Designing a minibinder against Rothia RNA polymerase subunit beta

A helical tyrosine, offering a broad aromatic face for packing, stands out in this site on DNA-directed RNA polymerase subunit beta from Rothia. The sequence shown may be only one domain of the protein.

Target: MSERERAETAQTQPEQQTQPEAQNQPEVGSQPGGLTPVERRILEVERRRFKHQGSKEKAIIAAGFTPIAYYQRLNVMLDDERVRAAAPQIIDVLRARRDTD

Starting minibinder, 93 residues: LLRRLSGGGEVTLEFLYEATKEFFDELEANNEPAPPVEIFLNYIFLRYFPPEGSKEEGYSTISPETRRLVKKILRKQYKKEKKKFLRRMRRRQ

The predicted pose of the binder on its target:
Amino acid sequence: MSERERAETAQTQPEQQTQPEAQNQPEVGSQPGGLTPVERRILEVERRRFKHQGSKEKAIIAAGFTPIAYYQRLNVMLDDERVRAAAPQIIDVLRARRDTD
Amino acid sequence: LLRRLSGGGEVTLEFLYEATKEFFDELEANNEPAPPVEIFLNYIFLRYFPPEGSKEEGYSTISPETRRLVKKILRKQYKKEKKKFLRRMRRRQ
């Protein structure tokens, strides 16, 4: 038996790397149920509070989106089970806002 | 009606028509297909009319009654603008 498979090969050795990735496209982002960088940027904007629409739209543009593309993407994300699984709290809040009876 | 553009972001037919037109204009500019109407409605409400409307993310306050009326108007306008959009996309080849 080999306890090697357990720890060795730290060939990637994130050895207590613990540094938040700046890119995340390479690894965590591609994990099952992970969010893509685009999706993360959208949710980061949605987590913020804005006093008025103009401020939010500026943040949307700064994140690299037109407002329409942003909201179209957000709308798709709200119905995507993968995205919900990765960020259930915020997705549930946004769905409630969208689906108000 | 059309000129009742109260500065407070009150919901007017002009606003709803412009928002619908803007949506399709951007799809055309990006050569994208029209999504289902429910996607368009969700986009409008996520962007302009969250349930509370007046808090940090709601920029226009509307009652539940007005919300239902807005949905009916937008469904009608969406169909109308979609027809125009499809004709424009065919002409642009």
């Amino acid at each position: 038996m080999s306890e090697r498979e357990r720890a060795e090969t730290a060939q990637t050795q994130p050895e207590q790397q613990t540094q938040p990735e700046a890119q995340n496209q390479p690894e965590v982002g591609s994990q099952p149920g992970g969010l893509t960088p685009v999706e993360r940027r959208i949710l980061e904007v949605e987590r913020r509070r804005f006093k008025h629409q103009g401020s939010k739209e500026k943040a949307i543009i700064a994140a690299g989106f037109t407002p329409i593309a942003y909201y179209q993407r957000l709308n798709v994300m709200l119905d995507d089970e993968r995205v919900r699984a990765a960020a259930p709290q915020i997705i549930d809040v946004l769905r409630a806002r969208r689906d108000t009876d | 009606l059309l000129r009742r553009l109260s500065g407070g972001g009150e919901v007017t037919l002009e606003f709803l028509y412009e928002a619908t037109k803007e949506f399709f204009d951007e799809l055309e500019a990006n050569n994208e297909p029209a999504p289902p109407v429910e996607i368009f409605l969700n986009y409008i409400f996520l962007r302009y009319f969250p349930p509370e409307g007046s808090k940090e993310e709601g920029y226009s306050t509307i009652s539940p009654e007005t919300r239902r009326l807005v949905k009916k108007i937008l469904r009608k306008q969406y169909k109308k603008e979609k027809k125009k959009f499809l004709r424009r996309m065919r002409r642009r080849q």

That tyrosine is target Y71, and Y43, L46 and R47 of binder helix 2 gather around it. Binder helix 1 covers target I68, while a strand and a loop reach toward target R97 and Q53. Every structure and outcome here comes from prediction, and none has been measured. Substitutions are always in the binder, and each mutant is made from and compared with the baseline, the best design so far.

Mutant 1. L27V in helix 1 comes with Y43D, R47Q and Y48M in helix 2. Binder Y43 rests on target I68 and Y71, and R47 lies against that tyrosine while forming a salt bridge with target E57. Binder L27 grazes target Q72, and Y48 has no regular partner. The mutant ranks worse and cannot be placed reliably on the target. Lost aromatic packing and charge pairing are plausible causes, though the substitutions cannot be separated.

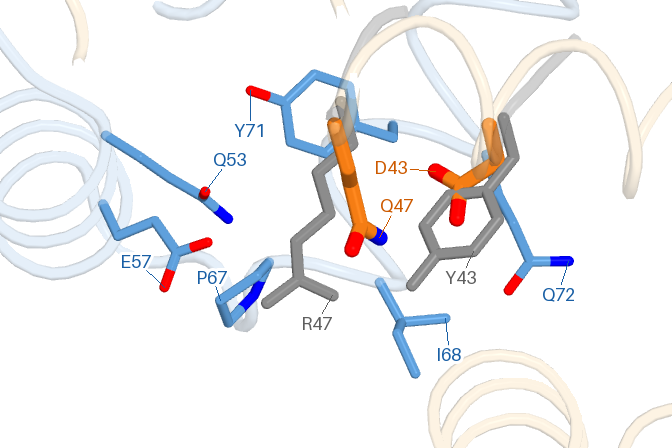
R47Q and Y43D overlaid on the earlier pose, with old side chains gray, new ones orange, and target residues including E57, I68 and Y71 blue. Here and below, any dashes link polar atoms that lie close in one sampled model; some don't hold up in repeat predictions, and the text doesn't count them.

Mutant 2. E26Y in helix 1 joins the loop substitutions P35H, E56G and Y59G. Binder E26 hydrogen-bonds to target T66 and touches I68, while Y59 lies on target Q53 and K56. Binder P35 and E56 only brush the target. This combination underperforms in silico, with no convincing binding mode. Contacts at both flanks may be lost, and the glycines could loosen the loop.

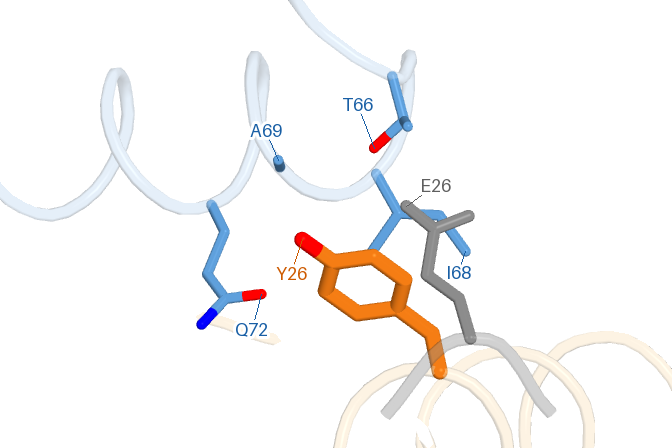
E26Y beside target T66, I68, A69 and Q72.

Mutant 3. S60V replaces a strand 2 serine that has no lasting contact with the target. It ranks better and becomes the baseline. Valine makes no lasting contact either, so the interface offers no explanation. Its branched side chain may simply suit a strand.

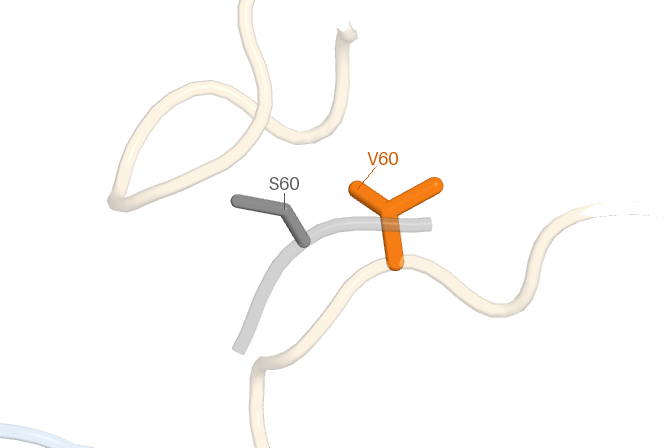
S60V, with no target residue near enough to draw.

Mutant 4. P51R changes a strand 1 proline resting on target R97, and E65K reverses a charge in helix 3, off the interface. The pair is computed to be favorable, and both are kept. Binder R51 retains the packing, pairs its backbone with that of target R97, and touches target D99, hydrogen-bonding to its backbone. Binder R47 loses a backbone bond to target Q53. The new bonds may help, but so may K65.

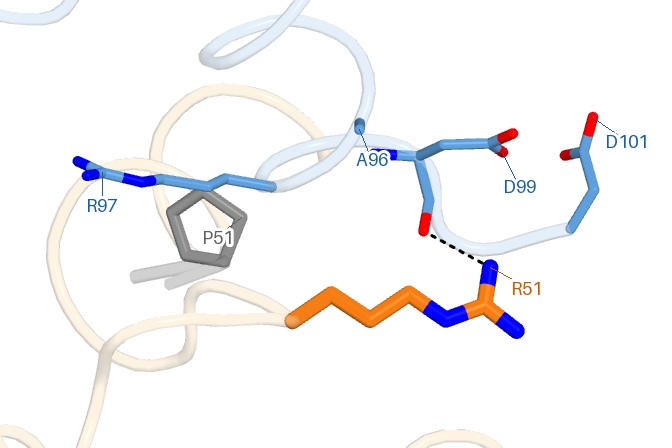
P51R near target A96, R97, D99 and D101, with the old binder overlaid on the new pose.

Mutant 5. R47L alters the helix 2 arginine, which in this baseline leans on target Y71. It is predicted to be severely damaging, and no dependable pose emerges. Hydrophobicity alone seems insufficient here: leucine lacks arginine's reach and the charge that could complement nearby target E57.

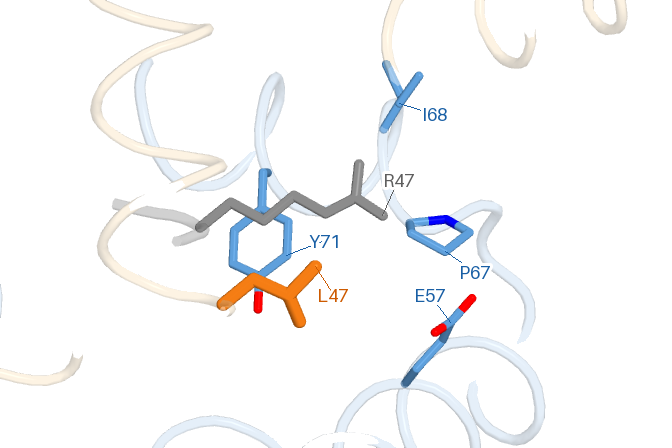
R47L among target E57, P67, I68 and Y71.

Mutant 6. F23K replaces a helix 1 ring touching target Q72, and E57K changes a loop glutamate that skims target F50 through Q53. The mutant ranks far worse, and its placement is uncertain. Lysine may be a poor substitute for the nonpolar ring, or the loop's new positive charge may repel target K51.

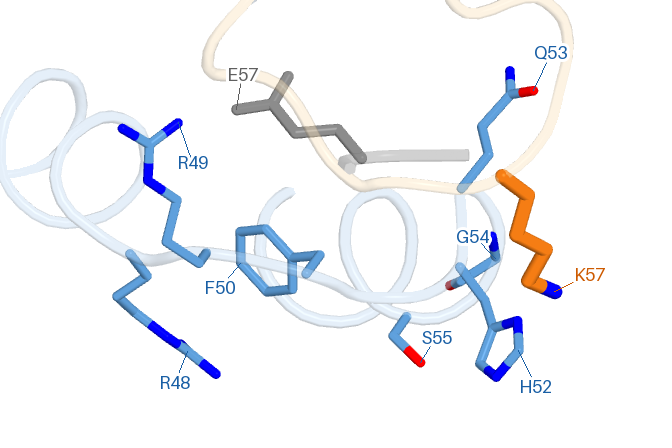
Binder E57K overlaid on the earlier pose near target F50, H52 and Q53.

Mutant 7. R4Y changes a binder loop residue with no regular contact, and R51D replaces the arginine bonded to the backbone of target R97 and D99. The pair is computed to be unfavorable. Binder D51 keeps only the packing against target R97, and L46 leaves target L74, although R47 regains its bond to target Q53. An acid may be unwelcome so near target D99 and D101.

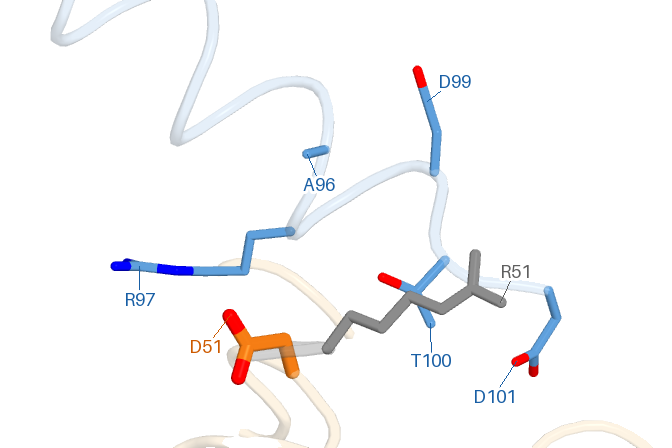
R51D beside target R97, D99, T100 and D101.

Mutant 8. L46A shortens the helix 2 leucine seated among target Y71, L74, N75, L78 and R98. It is predicted to destabilize the complex greatly, leaving no well-defined pose. As a lone substitution it is informative: a methyl group probably cannot fill the largely nonpolar hollow that leucine occupies.

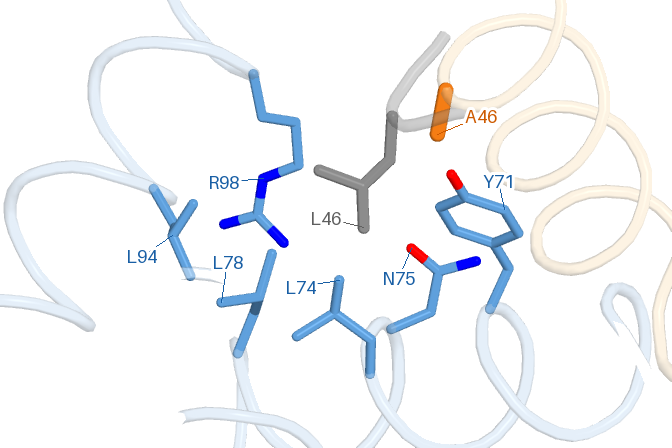
L46A surrounded by target Y71, L74, N75, L78, L94 and R98.

Mutant 9. P50A replaces a strand 1 proline in glancing contact with target R97. It ranks far better and is carried forward. Alanine touches just as lightly, and the differences appear elsewhere. Binder E26 gains packing on target P67 and a hydrogen bond to the I68 backbone, and L27 settles against target I68. Meanwhile binder L46 releases target L74, and R51 releases target R97. Removing proline's backbone restraint may let helix 1 seat more closely.

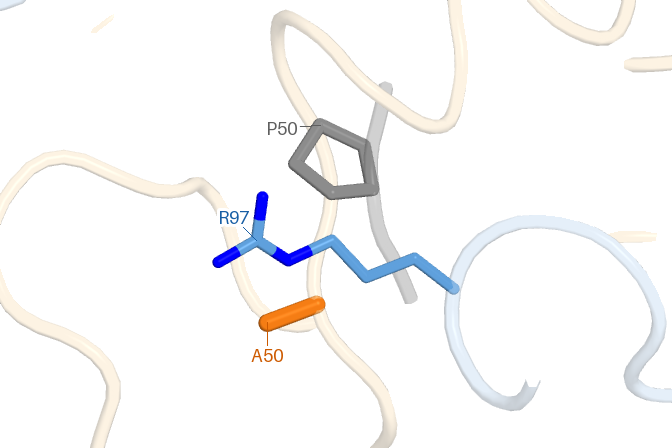
P50A next to target R97.

Mutant 10. Y59D replaces the loop tyrosine, which now lies against target Q53 and R97 and hydrogen-bonds to K56 and R97. R67S replaces a helix 3 arginine bonded to the backbone of target R97, R98 and T100. The mutant underperforms badly in silico and has no trustworthy pose. Both new side chains are probably too short to reach the old partners.

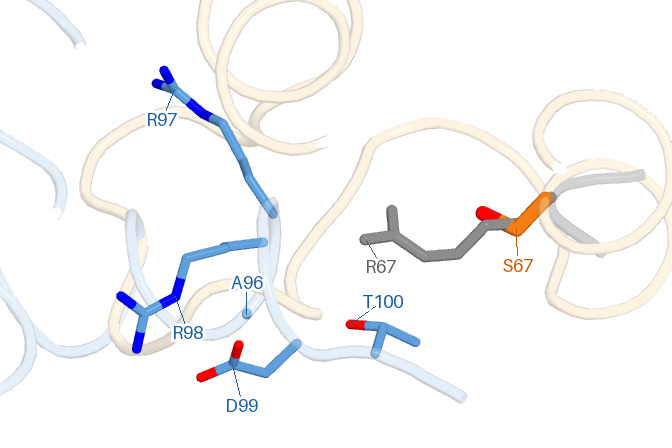
R67S overlaid on the earlier pose beside target R97, R98 and T100.

Mutant 11. L5I, F23S, Y43T and R51K arrive together. Binder F23 and Y43 share target I68, with Y43 also on target Y71. Binder R51 touches target A96 and T100, and L5 is off the interface. The set is computed to be strongly unfavorable. Binder S23 makes no stable contact, T43 keeps only target Y71, and the new lysine keeps only target A96. Packing on target P67 and Q72 also disappears. Stripping both rings from target I68 is the likeliest cause.

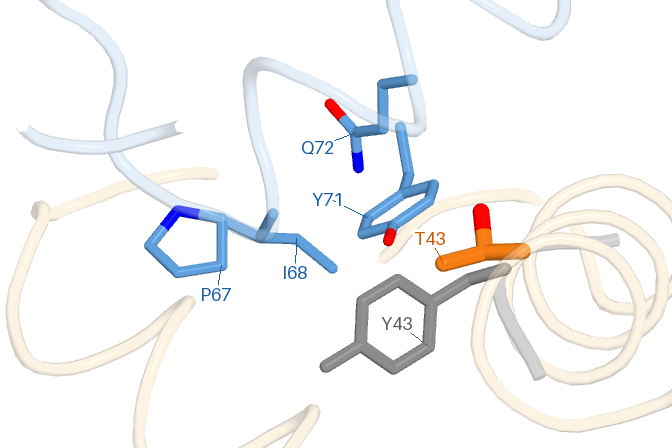
Y43T facing target P67, I68, Y71 and Q72.

Mutant 12. This mutant combines F23L, F45W, E57K and Y59Q. Binder F23 sits on target I68, F45 in helix 2 brushes target R97 and R98, binder E57 lies along target K51, and Y59 spans target Q53, K56 and R97. It ranks far worse. Without a reliable pose the cause is open, but smaller side chains at 23 and 59 and a lysine facing a lysine are all suspects.

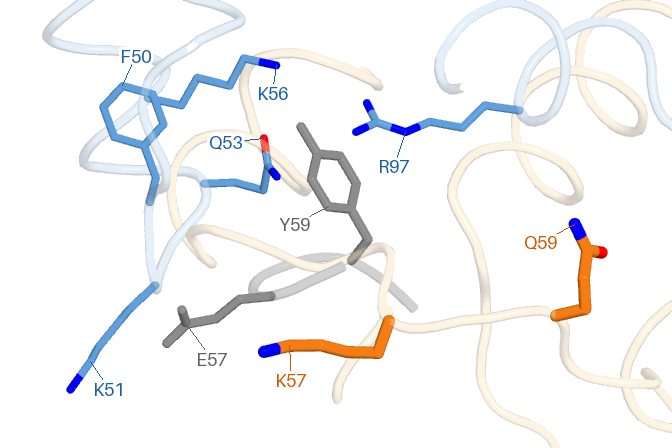
Binder Y59Q and E57K overlaid on the earlier pose near target K51, Q53, K56 and R97.

Mutant 13. E26P replaces the helix 1 glutamate that covers target P67 and I68 and hydrogen-bonds to the latter's backbone. The substitution is predicted to be highly damaging. Proline holds none of these contacts, although binder L46 recovers target L74. A carboxylate suits the exposed backbone amides at the start of a target helix, whereas proline cannot cap them and may also bend its own helix.

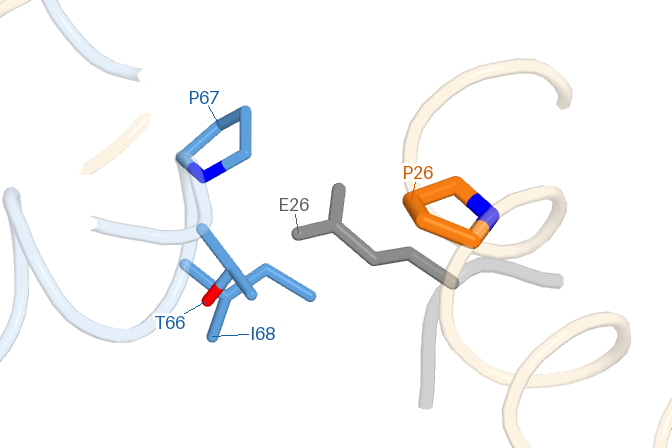
E26P opposite target T66, P67 and I68.

Mutant 14. Y59F accompanies F45M, A50T and K71F. Binder Y59 engages target Q53, K56 and R97, while the other three only skim the target's R97 to T100 stretch. The mutant underperforms in silico by a wide margin. Binder F59 keeps only target Q53, and helix 1 loses the contacts gained with P50A, though R51 returns to target R97. The missing hydroxyl could account for the lost loop hydrogen bonds, and T50 may disturb the seating of helix 1.

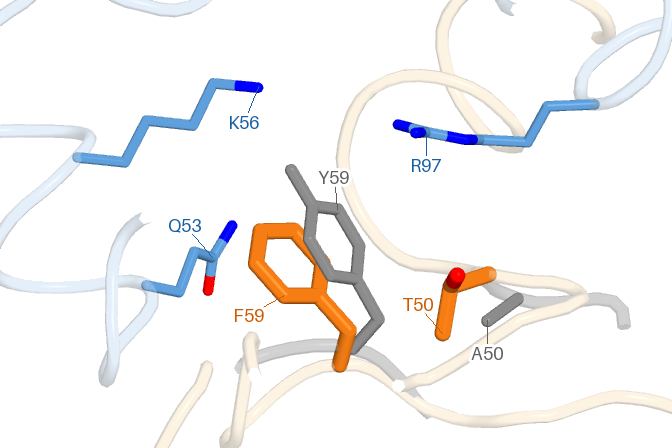
Y59F and A50T near target Q53, K56 and R97, with the old binder overlaid on the new pose.

Mutant 15. R67M changes the helix 3 arginine that touches target T100 and bonds to the backbone of R97, R98 and T100. It ranks worse. Methionine preserves the packing but none of those bonds. Binder R51 picks up bonds to the backbone of target A96 and D99, and binder R68 meets target T100, apparently without making up the difference. Arginine's ability to donate hydrogen bonds to carbonyls probably matters here.

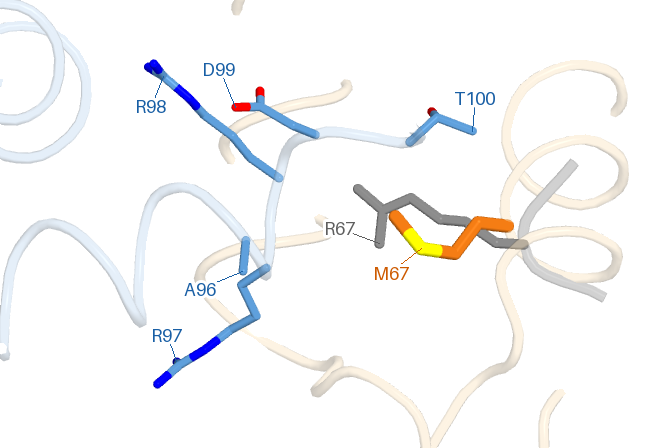
R67M alongside target A96 through T100.

Mutant 16. E38K and N42D in helix 2 come with R51P and T61P in the strands. Binder N42 hydrogen-bonds to target N75 and lies against it and R98, while R51 touches target A96 and T100. Binder E38 and T61 have no regular partners. The set is predicted to be advantageous and becomes the baseline. Binder D42 keeps the asparagine's contacts, the restored P51 rests on target A96 and R97, and K38 and P61 stay off the interface. A negative charge beside target R98 may help, but no substitution can be credited alone.

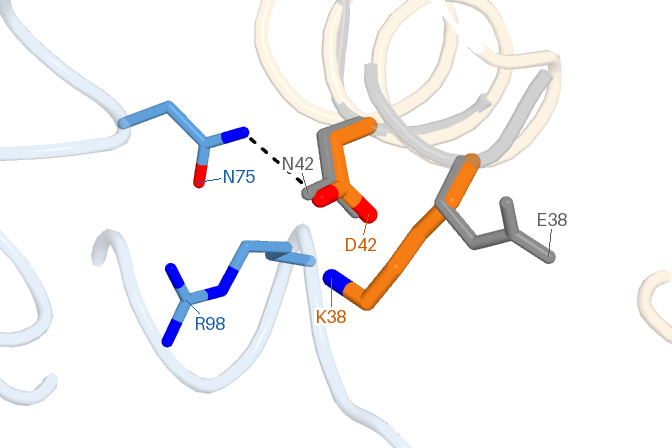
N42D and E38K with target N75 and R98.

Mutant 17. P35A, L46Y, F49L and Y59E are made together. Binder L46 now nestles among target Y71, N75, L78, L94 and R98, and Y59 still bridges target Q53, K56 and R97. Binder P35 and F49 graze target Q72 and R97, respectively. The mutant is predicted to destabilize the complex sharply and finds no settled position. Tyrosine may be too bulky for the leucine's hollow, and glutamate at 59 offers no ring for packing.

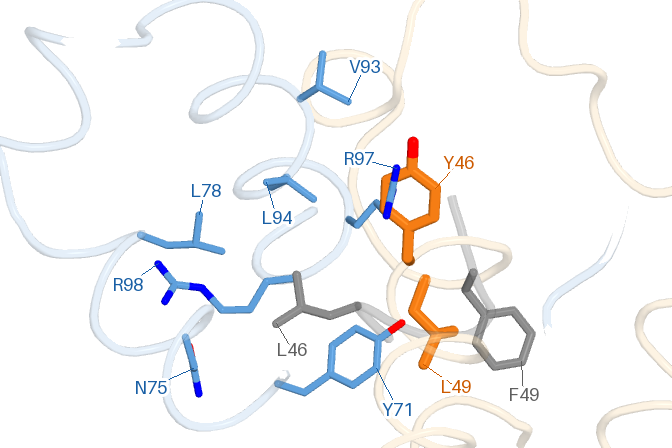
L46Y and F49L overlaid on the earlier pose among target Y71, N75, L78, L94, R97 and R98.

Mutant 18. The substitutions are F23L, E26D, F49I and E57A. Binder F23 and E26 hold target I68, with E26 also on target P67. Binder F49 skims target R97, and binder E57 touches target K51. The mutant ranks far worse. The pose shifts: L23 scarcely reaches target I68, and D26 keeps its packing there but loses the backbone bond and target P67. Contacts at 49 and 57 persist, but binder L27, I39 and L46 each lose packing, and D42 approaches the like charge of target D99. Shorter helix 1 side chains may be unable to hold the binder in register.

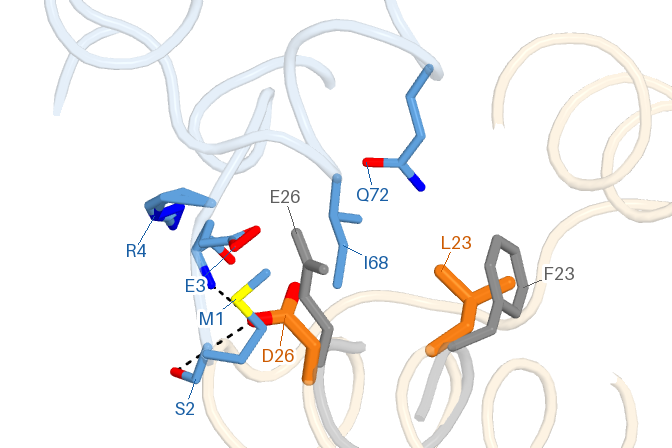
E26D and F23L near target I68, Q72 and M1 through R4, with the old binder overlaid on the new pose.

The best design is mutant 16, which ranks far better than the start and has a confidently predicted interface. It carries E38K, N42D, P50A, S60V, T61P and E65K, with position 51 back at its original proline.

Final sequence: LLRRLSGGGEVTLEFLYEATKEFFDELEANNEPAPPVKIFLDYIFLRYFAPEGSKEEGYVPISPKTRRLVKKILRKQYKKEKKKFLRRMRRRQ

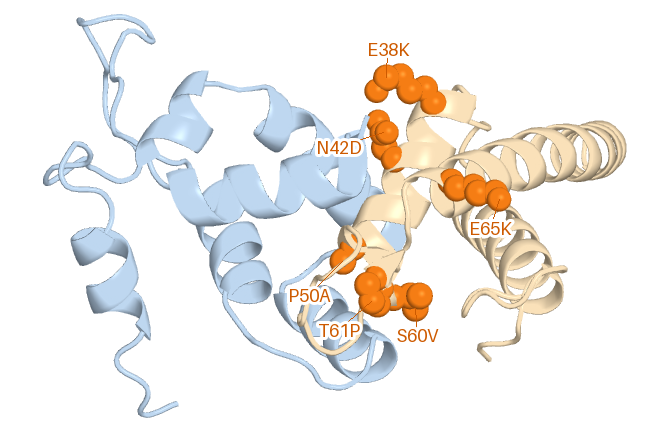
The final complex, with the target pale blue, the binder pale orange and side chains that differ from the start as orange spheres.

The predictions favor a binder centered on leucine at 46, filling the hollow lined by target Y71, L78 and L94. Alanine fares far worse there, as does a combination containing tyrosine. Beside it they favor arginine at 47, which lies on target Y71 and can pair with target E57, and aspartate or asparagine at 42 for target N75. Around target I68, the preferred arrangement is aromatic rings at 23 and 43, leucine at 27, and glutamate at 26 to reach the target backbone.

On the other flank, the models favor arginine at 67 for the target backbone around R97 and R98, and tyrosine at 59, with both ring and hydroxyl, for target Q53, K56 and R97. The evidence for 23, 27, 42, 43 and 59 comes from combined substitutions and is less certain. Positions with little or no contact also count, since alanine at 50 and valine at 60 each improve the ranking alone, perhaps by shaping the backbone.

The predictions argue against shortening the main contact residues, exchanging the arginines at 47 and 67 for nonpolar side chains, or placing proline at 26. More tentatively, they disfavor an acid at binder position 51 and a lysine at binder position 57, each of which would sit near like charges on the target.